Side-chain edits in a nanobody modelled against a PadR domain protein

The starting design was a nanobody set against two helices and a trailing loop of its target, a transcription regulator PadR N-terminal domain-containing protein from Actinomycetes. All structures and effects described came from prediction, not measurement, and real binding may differ.

Target sequence: MNAKRITAPLLDVLEVLADAFQRDEEPHGWTIMKAIKRSGPTVYGVLERLEEWGWVVGTWEDLPPDENRPRRRFYRLTPNGRVEAAALLAQRRPAAVVAARRSLPGGAV

Starting nanobody: QVQLQESGGGLVQAGGSLRLSCAASGNSSDIKNLGWYRQAPGKEREFVAAILEGDRTIYADSVKGRFTISRDNAKNTVYLQMNSLKPEDTAVYYCASLLTFYWGQGTQVTVSS

This is the structural model for those sequences.
Amino acid sequence: MNAKRITAPLLDVLEVLADAFQRDEEPHGWTIMKAIKRSGPTVYGVLERLEEWGWVVGTWEDLPPDENRPRRRFYRLTPNGRVEAAALLAQRRPAAVVAARRSLPGGAV
Amino acid sequence: QVQLQESGGGLVQAGGSLRLSCAASGNSSDIKNLGWYRQAPGKEREFVAAILEGDRTIYADSVKGRFTISRDNAKNTVYLQMNSLKPEDTAVYYCASLLTFYWGQGTQVTVSS
Repeated sequence: MNAKRITAPLLDVLEVLADAFQRDEEPHGWTIMKAIKRSGPTVYGVLERLEEWGWVVGTWEDLPPDENRPRRRFYRLTPNGRVEAAALLAQRRPAAVVAARRSLPGGAV
Repeated sequence: QVQLQESGGGLVQAGGSLRLSCAASGNSSDIKNLGWYRQAPGKEREFVAAILEGDRTIYADSVKGRFTISRDNAKNTVYLQMNSLKPEDTAVYYCASLLTFYWGQGTQVTVSS
């Protein structure tokens, strides 16, 4: 593999994970799909690549044996993933960085 | 919670230099990746430069070779040395915590001909 391919869906997923990191949260796949309004195959394909790169780690929910529902996989940025996401989003998505922030500094009352 | 305080802005002639400072306070993990953005009147905020964990630096093409970002970890302060300034560098410059999306209040840089 020569170079990592950086696609719009991949940047969208990184934005969600960066926002979740700020809020000390770990979203699962369908939360990510809803946030960026993309299909499951697209989102899970991106997450698989990010895990392969070591930028994201997924952890399966540990359900009791008597729970009768599918396990969820929760995702978070790794330490390396946070550095790489910061670099990519700063350069490729300045508007997304501004839009995802809290109120502007000195936000008016 | 992160607070970012910019300083060092002002009026300078084209070809001149300024050094901006950004003093950061808050959770140490939230201030490891800091950057500078700028916004000229009527334009969107644009990326200028960043310093990341491990002192990795990145620059917008428009400032490469003229601007240098550096950090003093003991003071939790990031600097933007701006040389060979041009009128098109005129903007409000903002310090930001990357990934965690905290912003400073901004400092005005005005480059006159």

Numbering was sequential along each chain and followed no antibody scheme. The binder's CDR3 reached the target helices carrying Phe21 and Ala86, while CDR2 and framework Phe47 lay along the latter. Framework Tyr37, Arg45 and Trp103 met the target from Pro94 onward. Each candidate was built from and compared with the reference, the best design up to that point.

1. The edits p.Leu99Glu and p.Thr100Asp altered CDR3. Binder Leu99 had packed against target Ala18, Phe21, Arg82 and Ala86, while Thr100 had grazed Phe21 and Gln22. With both in place, the binder was predicted to bind worse. No reliable pose emerged. Burying a carboxylate in a largely nonpolar patch was probably costly, although the edits were not separated.

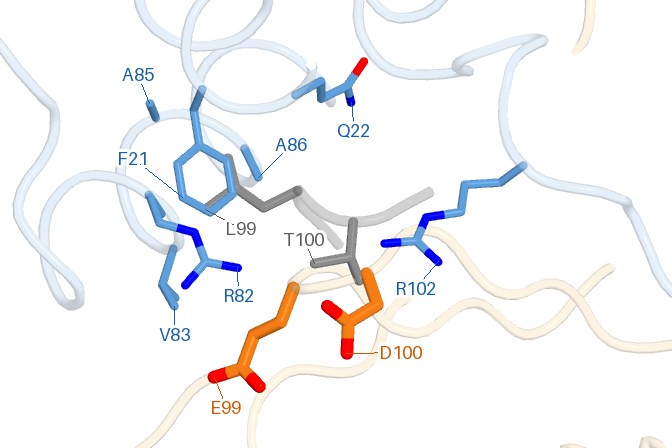
Edits p.Leu99Glu and p.Thr100Asp near target Phe21, Gln22 and Arg82, with old side chains gray, new ones orange and target residues blue. Each close-up shows one of several predicted models, with close polar atoms joined by dashes; the discussion ignores those that don't recur across predictions.

2. This candidate combined p.Glu53Tyr, at a CDR2 residue that had brushed target Val83, with p.Leu99Met in the patch between the helices. Its predicted performance fell below that of the reference. The binder could not be placed with confidence, and either edit could have contributed.

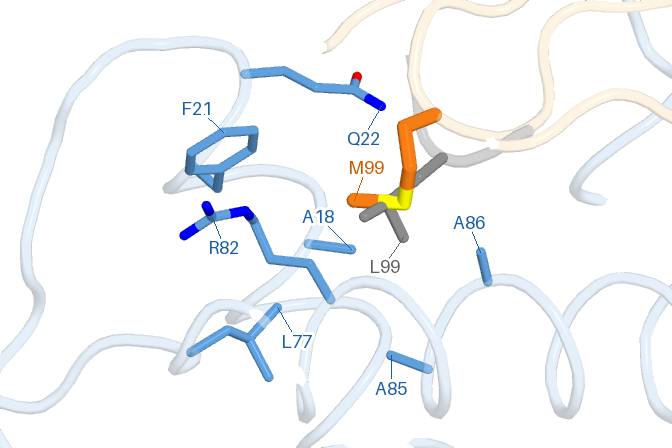
Edit p.Leu99Met near target Ala18, Phe21, Arg82 and Ala86.

3. The edit p.Ile58Val shortened a CDR2 side chain resting on target Ala87 and Gln91, and p.Leu99Ile moved the branch point of the leucine beside target Phe21. The modelled interaction was disfavoured. The pose was again uncertain, suggesting that at least one site needed a particular shape as well as hydrophobicity.

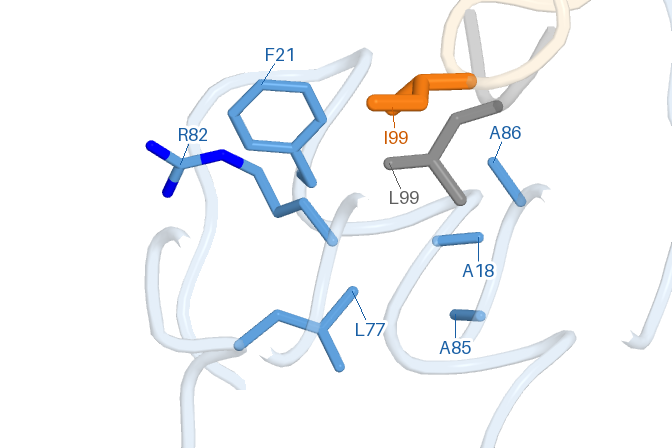
Edit p.Leu99Ile, overlaid on the reference pose, near target Ala18, Phe21 and Ala86.

4. Here p.Leu99Met was made alone, replacing the leucine that touched both target helices. The predicted interaction was weaker than that of the reference. No dependable pose was found. Methionine is similarly nonpolar but unbranched and more flexible, so leucine's compact fork probably suited the site better.

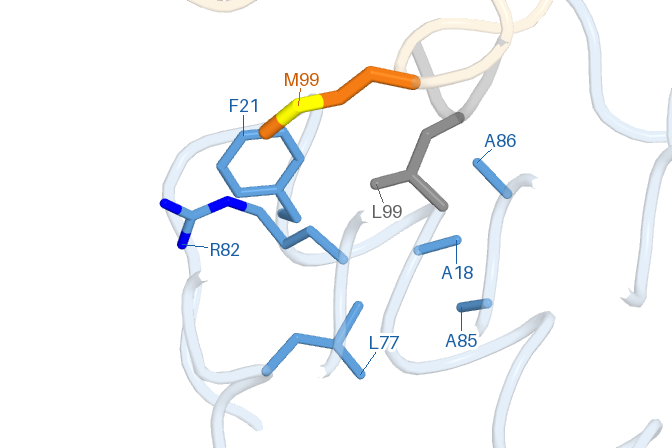
Edit p.Leu99Met, overlaid on the reference pose, near target Phe21, Arg82 and Ala86.

5. The edits were p.Asp30Asn, at a CDR1 position without steady contact, and p.Phe101Arg in CDR3. Binder Phe101 had lain against target Ala18, Gln22, Val97, Ala100 and Arg101. Predicted binding moved upward, and this candidate became the reference. In a shifted pose, the new arginine formed a salt bridge with target Asp19 and packed on Val97, while Asn30 grazed Gln22. Binder Ser29 and Thr100 also settled against target Phe21 and Gln22, respectively. Charge pairing was a likely contributor, though neither edit was tested alone.

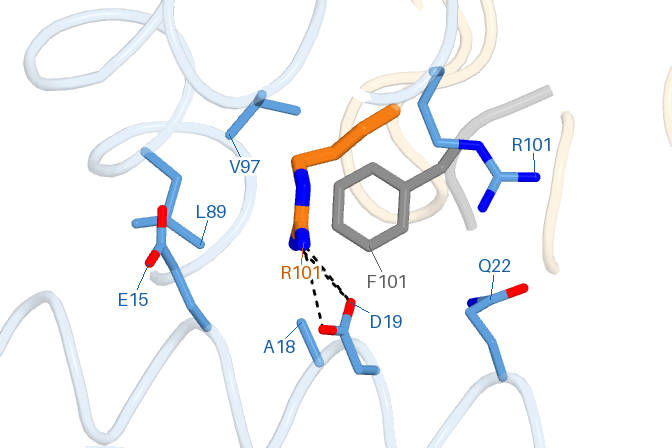
Edit p.Phe101Arg near target Glu15, Asp19 and Val97.

6. The edit p.Leu98Gln replaced a CDR3 leucine that rested on target Ala90 in the reference. With it in place, the binder was expected to bind far worse. No reliable pose remained. An alanine methyl group offers an amide no hydrogen-bond partner, which probably left glutamine poorly suited to this surface.

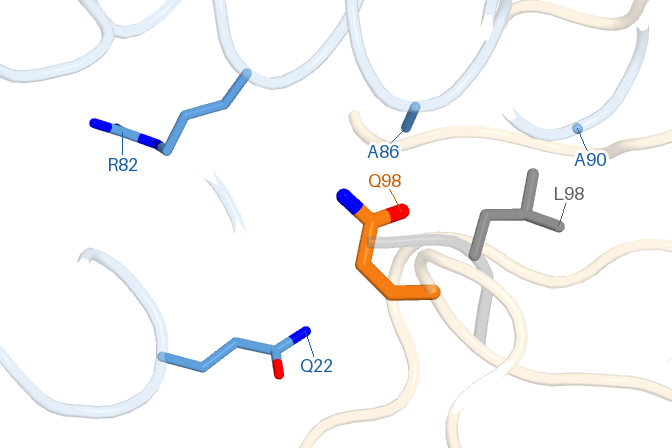
Edit p.Leu98Gln near target Ala86 and Ala90.

7. This candidate paired p.Ser29Phe in CDR1 with p.Thr100Ala in CDR3, whose original residues had contacted target Phe21 and Gln22, respectively. It outperformed the reference in the prediction and replaced it. Binder Phe29 packed on target Phe21, and Ala100 only brushed Gln22. Binder Leu99 gained a backbone hydrogen bond to target Gln22 but left Ala86. Aromatic packing, extra room around Gln22, or both may have helped.

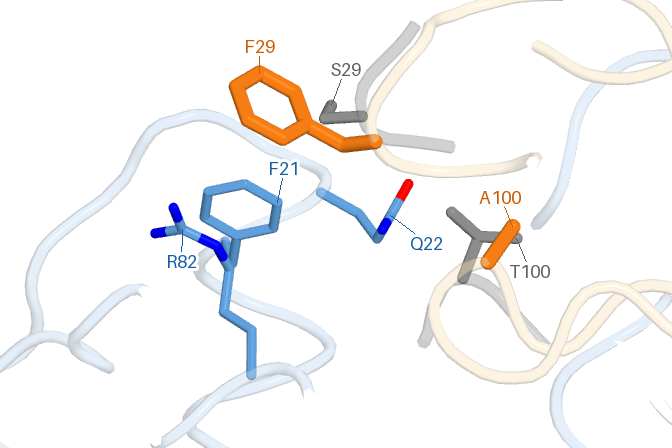
Edits p.Ser29Phe and p.Thr100Ala near target Phe21 and Gln22.

8. The edit p.Arg101Thr removed an arginine that by then formed salt bridges with target Glu15 and Asp19, hydrogen-bonded to the Ala96 backbone and packed on Val97. The modelled interaction was strongly disfavoured. Threonine touched only target Ala100, and binder Leu99 exchanged target Phe21 for Ala86. A short, neutral side chain presumably could neither reach nor complement the acidic pair.

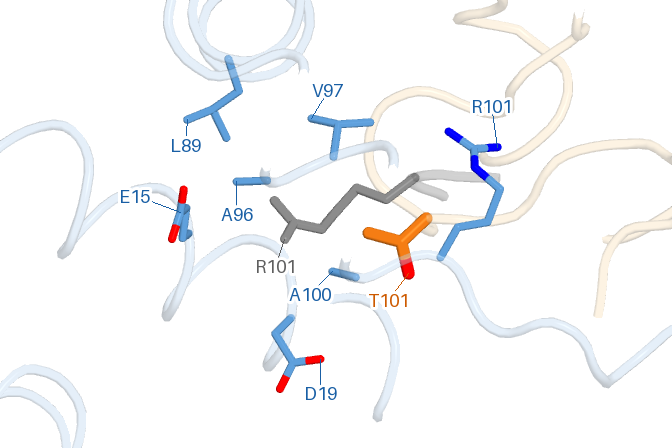
Edit p.Arg101Thr near target Glu15, Asp19, Val97 and Ala100.

9. The edit p.Tyr102Val changed a CDR3 residue with no steady target contact. The predicted interaction was stronger than that of the reference, and the edit was carried forward. Valine packed on target Val98 and Ala100. Binder Arg101 gained contact with target Leu89 and a main-chain hydrogen bond with Val98, and binder Tyr37 reached target Val97, although the bond from Leu99 to target Gln22 was lost. Valine favours an extended backbone and may have let the target loop lie alongside CDR3.

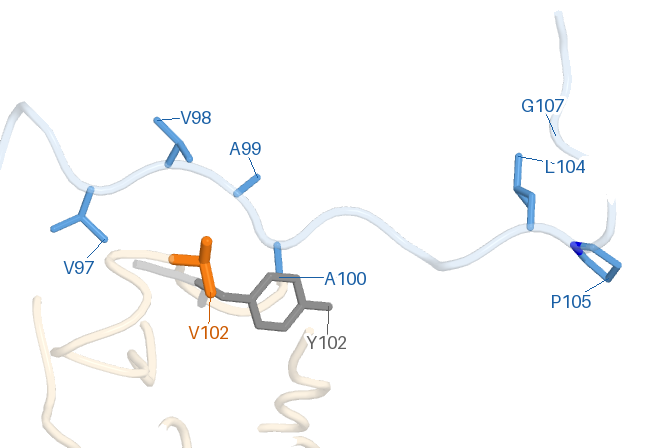
Edit p.Tyr102Val near target Val97, Val98, Ala99 and Ala100.

10. The edits were p.Arg56Lys, at the CDR2 salt bridge to target Glu84, and p.Leu98Trp, at the leucine now covering target Ala86 and Ala90. Predicted binding moved sharply downward. The model gave no trustworthy placement. The indole may have been too bulky against the helix, or lysine may have paired less well with the glutamate.

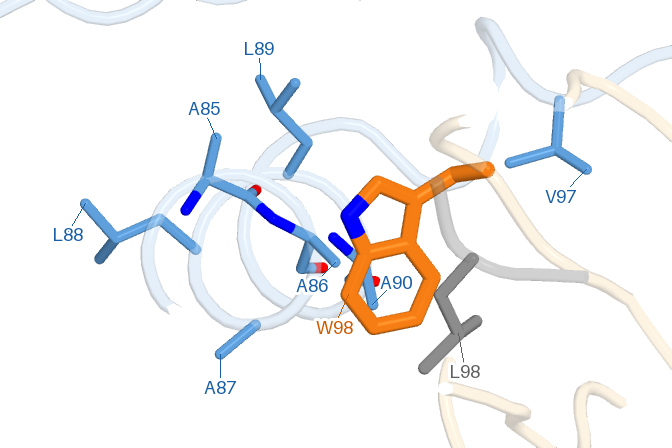
Edit p.Leu98Trp, overlaid on the reference pose, near target Ala86, Leu89 and Ala90.

11. This candidate carried p.Phe29Leu and p.Leu99Lys. Both original residues had packed on target Phe21, and Leu99 also on Arg82. With these edits, the binder was expected to bind much worse. Its pose was unresolved. Loss of ring packing and a positive charge next to target Arg82 were both plausible causes.

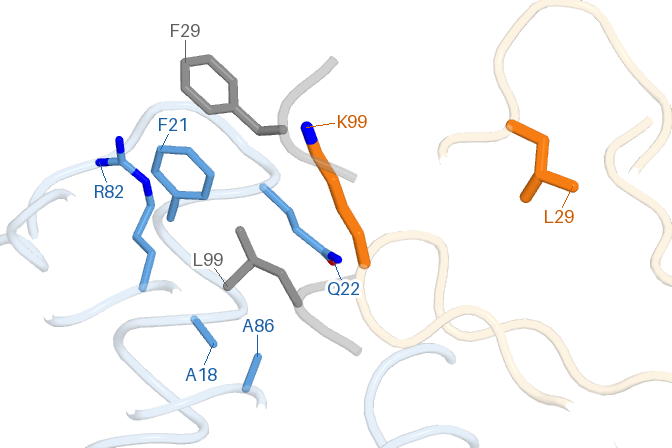
Edits p.Phe29Leu and p.Leu99Lys near target Phe21, Gln22 and Arg82.

12. The edit p.Asn30Glu replaced an amide now hydrogen-bonded to target Gln22, and p.Leu99Pro replaced the leucine against target Phe21 and Arg82. Predicted performance was far below that of the reference. The pose shifted, leaving Glu30 without steady contact and Pro99 on target Ala18 and Leu89. Binder Phe29, Tyr37 and Leu98 lost target Phe21, Val97 and Ala86, respectively. Proline may have distorted CDR3, but the lost hydrogen bond could also have mattered.

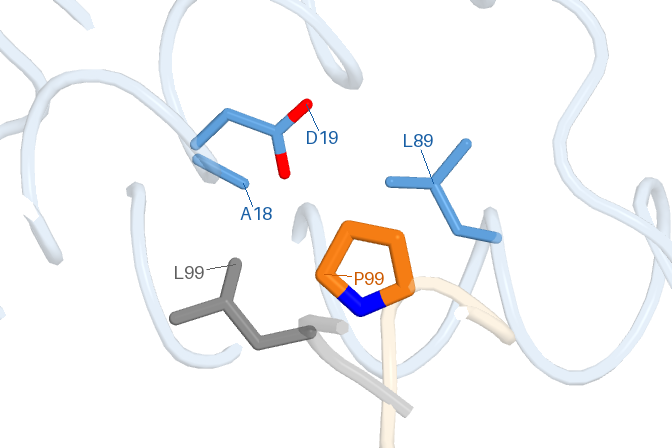
Edit p.Leu99Pro, with the reference binder overlaid on the new pose, near target Ala18, Asp19 and Leu89.

13. Here p.Ile58Val, at the contact with target Ala87 and Gln91, accompanied p.Leu98Met, at the contact with target Ala86 and Ala90. The computed interaction was heavily disfavoured. Val58 kept only Gln91, whereas Met98 retained both alanines. Binder Leu99 and Arg101 added target Ala86 and Val97, respectively. Packing along the helix may have loosened, but these modest contact changes did not explain so large a decline.

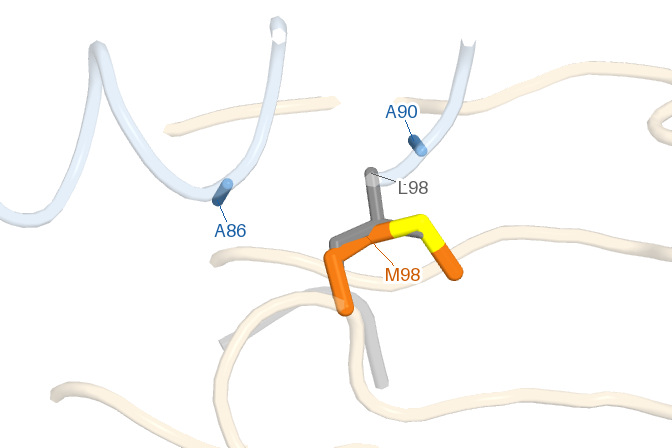
Edit p.Leu98Met near target Ala86 and Ala90.

14. The edits p.Asn30Thr and p.Leu99Phe changed the binder's hydrogen-bond partner for target Gln22 and its leucine against target Phe21 and Arg82. The predicted interaction was far weaker than that of the reference. Thr30 made no lasting contact, and Phe99 met target Ala18, Gln22 and Ala86 in a shifted pose. Binder Arg101 gained target Ala99, but binder Tyr37 lost Ala90 and Val97, and Leu98 lost Ala86. The larger ring may have displaced the binder, with the missing hydrogen bond a possible further cost.

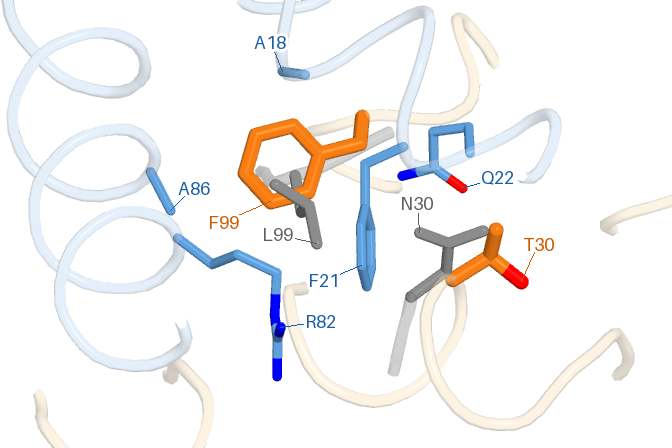
Edits p.Asn30Thr and p.Leu99Phe near target Ala18, Phe21, Gln22 and Ala86.

15. This candidate joined p.Leu52Tyr and p.Arg56Lys in CDR2, where Leu52 had packed on target Val83 and Ala87 and Arg56 had paired with Glu84. Modelled binding dropped steeply. No convincing pose was obtained. Tyrosine may have crowded the helix, and lysine lacks arginine's ability to grip a carboxylate through two nitrogens, but their effects could not be separated.

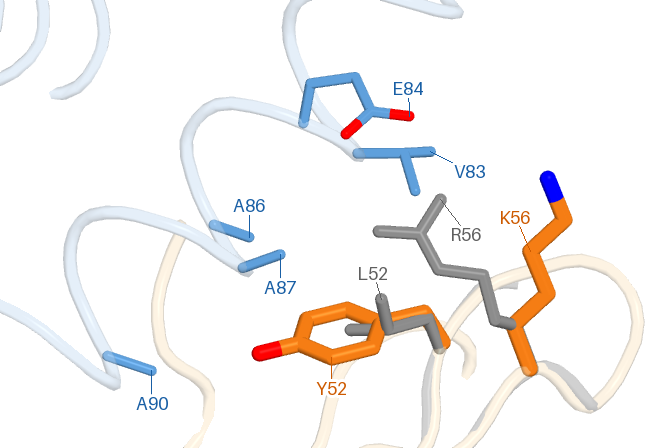
Edits p.Leu52Tyr and p.Arg56Lys, overlaid on the reference pose, near target Val83, Glu84 and Ala87.

16. The edit p.Arg101Asn replaced the arginine that paired with target Glu15 and Asp19, packed on Leu89 and shared a main-chain hydrogen bond with Val98. With asparagine in place, the binder was predicted to bind far worse. The pose shifted, and Asn101 lay on target Val97 and Val98. Binder Val102 left the target loop, while Leu99 traded target Phe21 for Ala86. As with threonine, polarity apparently could not substitute for length and charge.

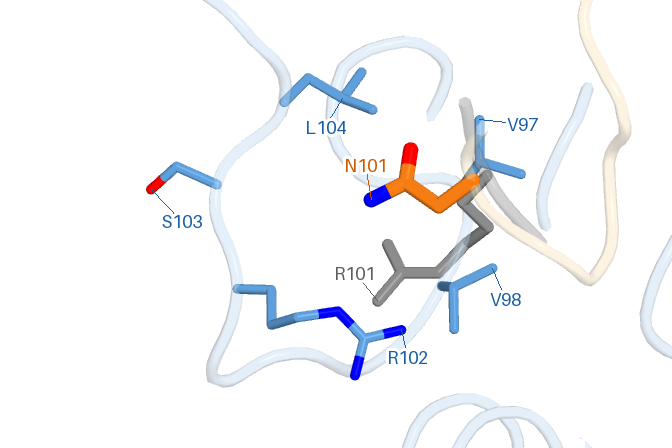
Edit p.Arg101Asn, with the reference binder overlaid on the new pose, near target Val97 and Val98.

The best design overall was candidate 9, carrying p.Ser29Phe, p.Asp30Asn, p.Thr100Ala, p.Phe101Arg and p.Tyr102Val. It was predicted to bind far better than the starting design, through a confidently modelled interface.

Final nanobody: QVQLQESGGGLVQAGGSLRLSCAASGNSFNIKNLGWYRQAPGKEREFVAAILEGDRTIYADSVKGRFTISRDNAKNTVYLQMNSLKPEDTAVYYCASLLARVWGQGTQVTVSS

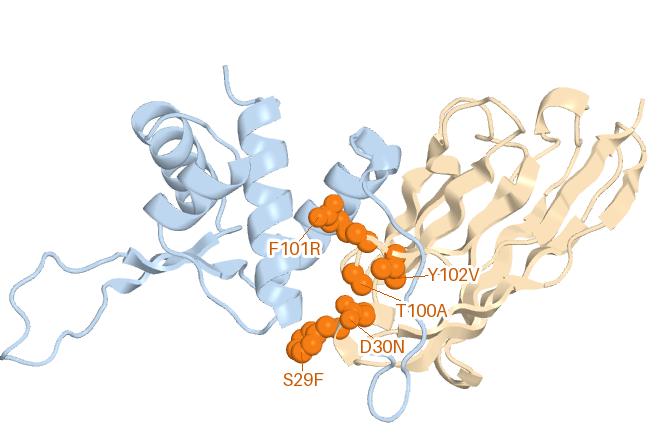
The final complex, with the target pale blue, the binder pale orange and side chains differing from the start as orange spheres.

The predictions favoured a long, positive side chain at binder position 101, facing target Glu15 and Asp19, and a compact nonpolar one at 102, against the target loop. They favoured leucine at binder 98, over target Ala86 and Ala90, and at 99, beside target Phe21 and Arg82. On evidence from paired edits only, they also favoured binder Phe29 against target Phe21, Asn30 and a small residue at 100 near target Gln22, Leu52 and Ile58 along the helix, and Arg56 opposite target Glu84. Binder Tyr37, Phe47 and Trp103 supplied framework contacts but were never varied. The changes to avoid, according to the predictions, were short neutral residues at 101 and replacement of either CDR3 leucine: every candidate that altered one fared worse, even with a similarly nonpolar substitute.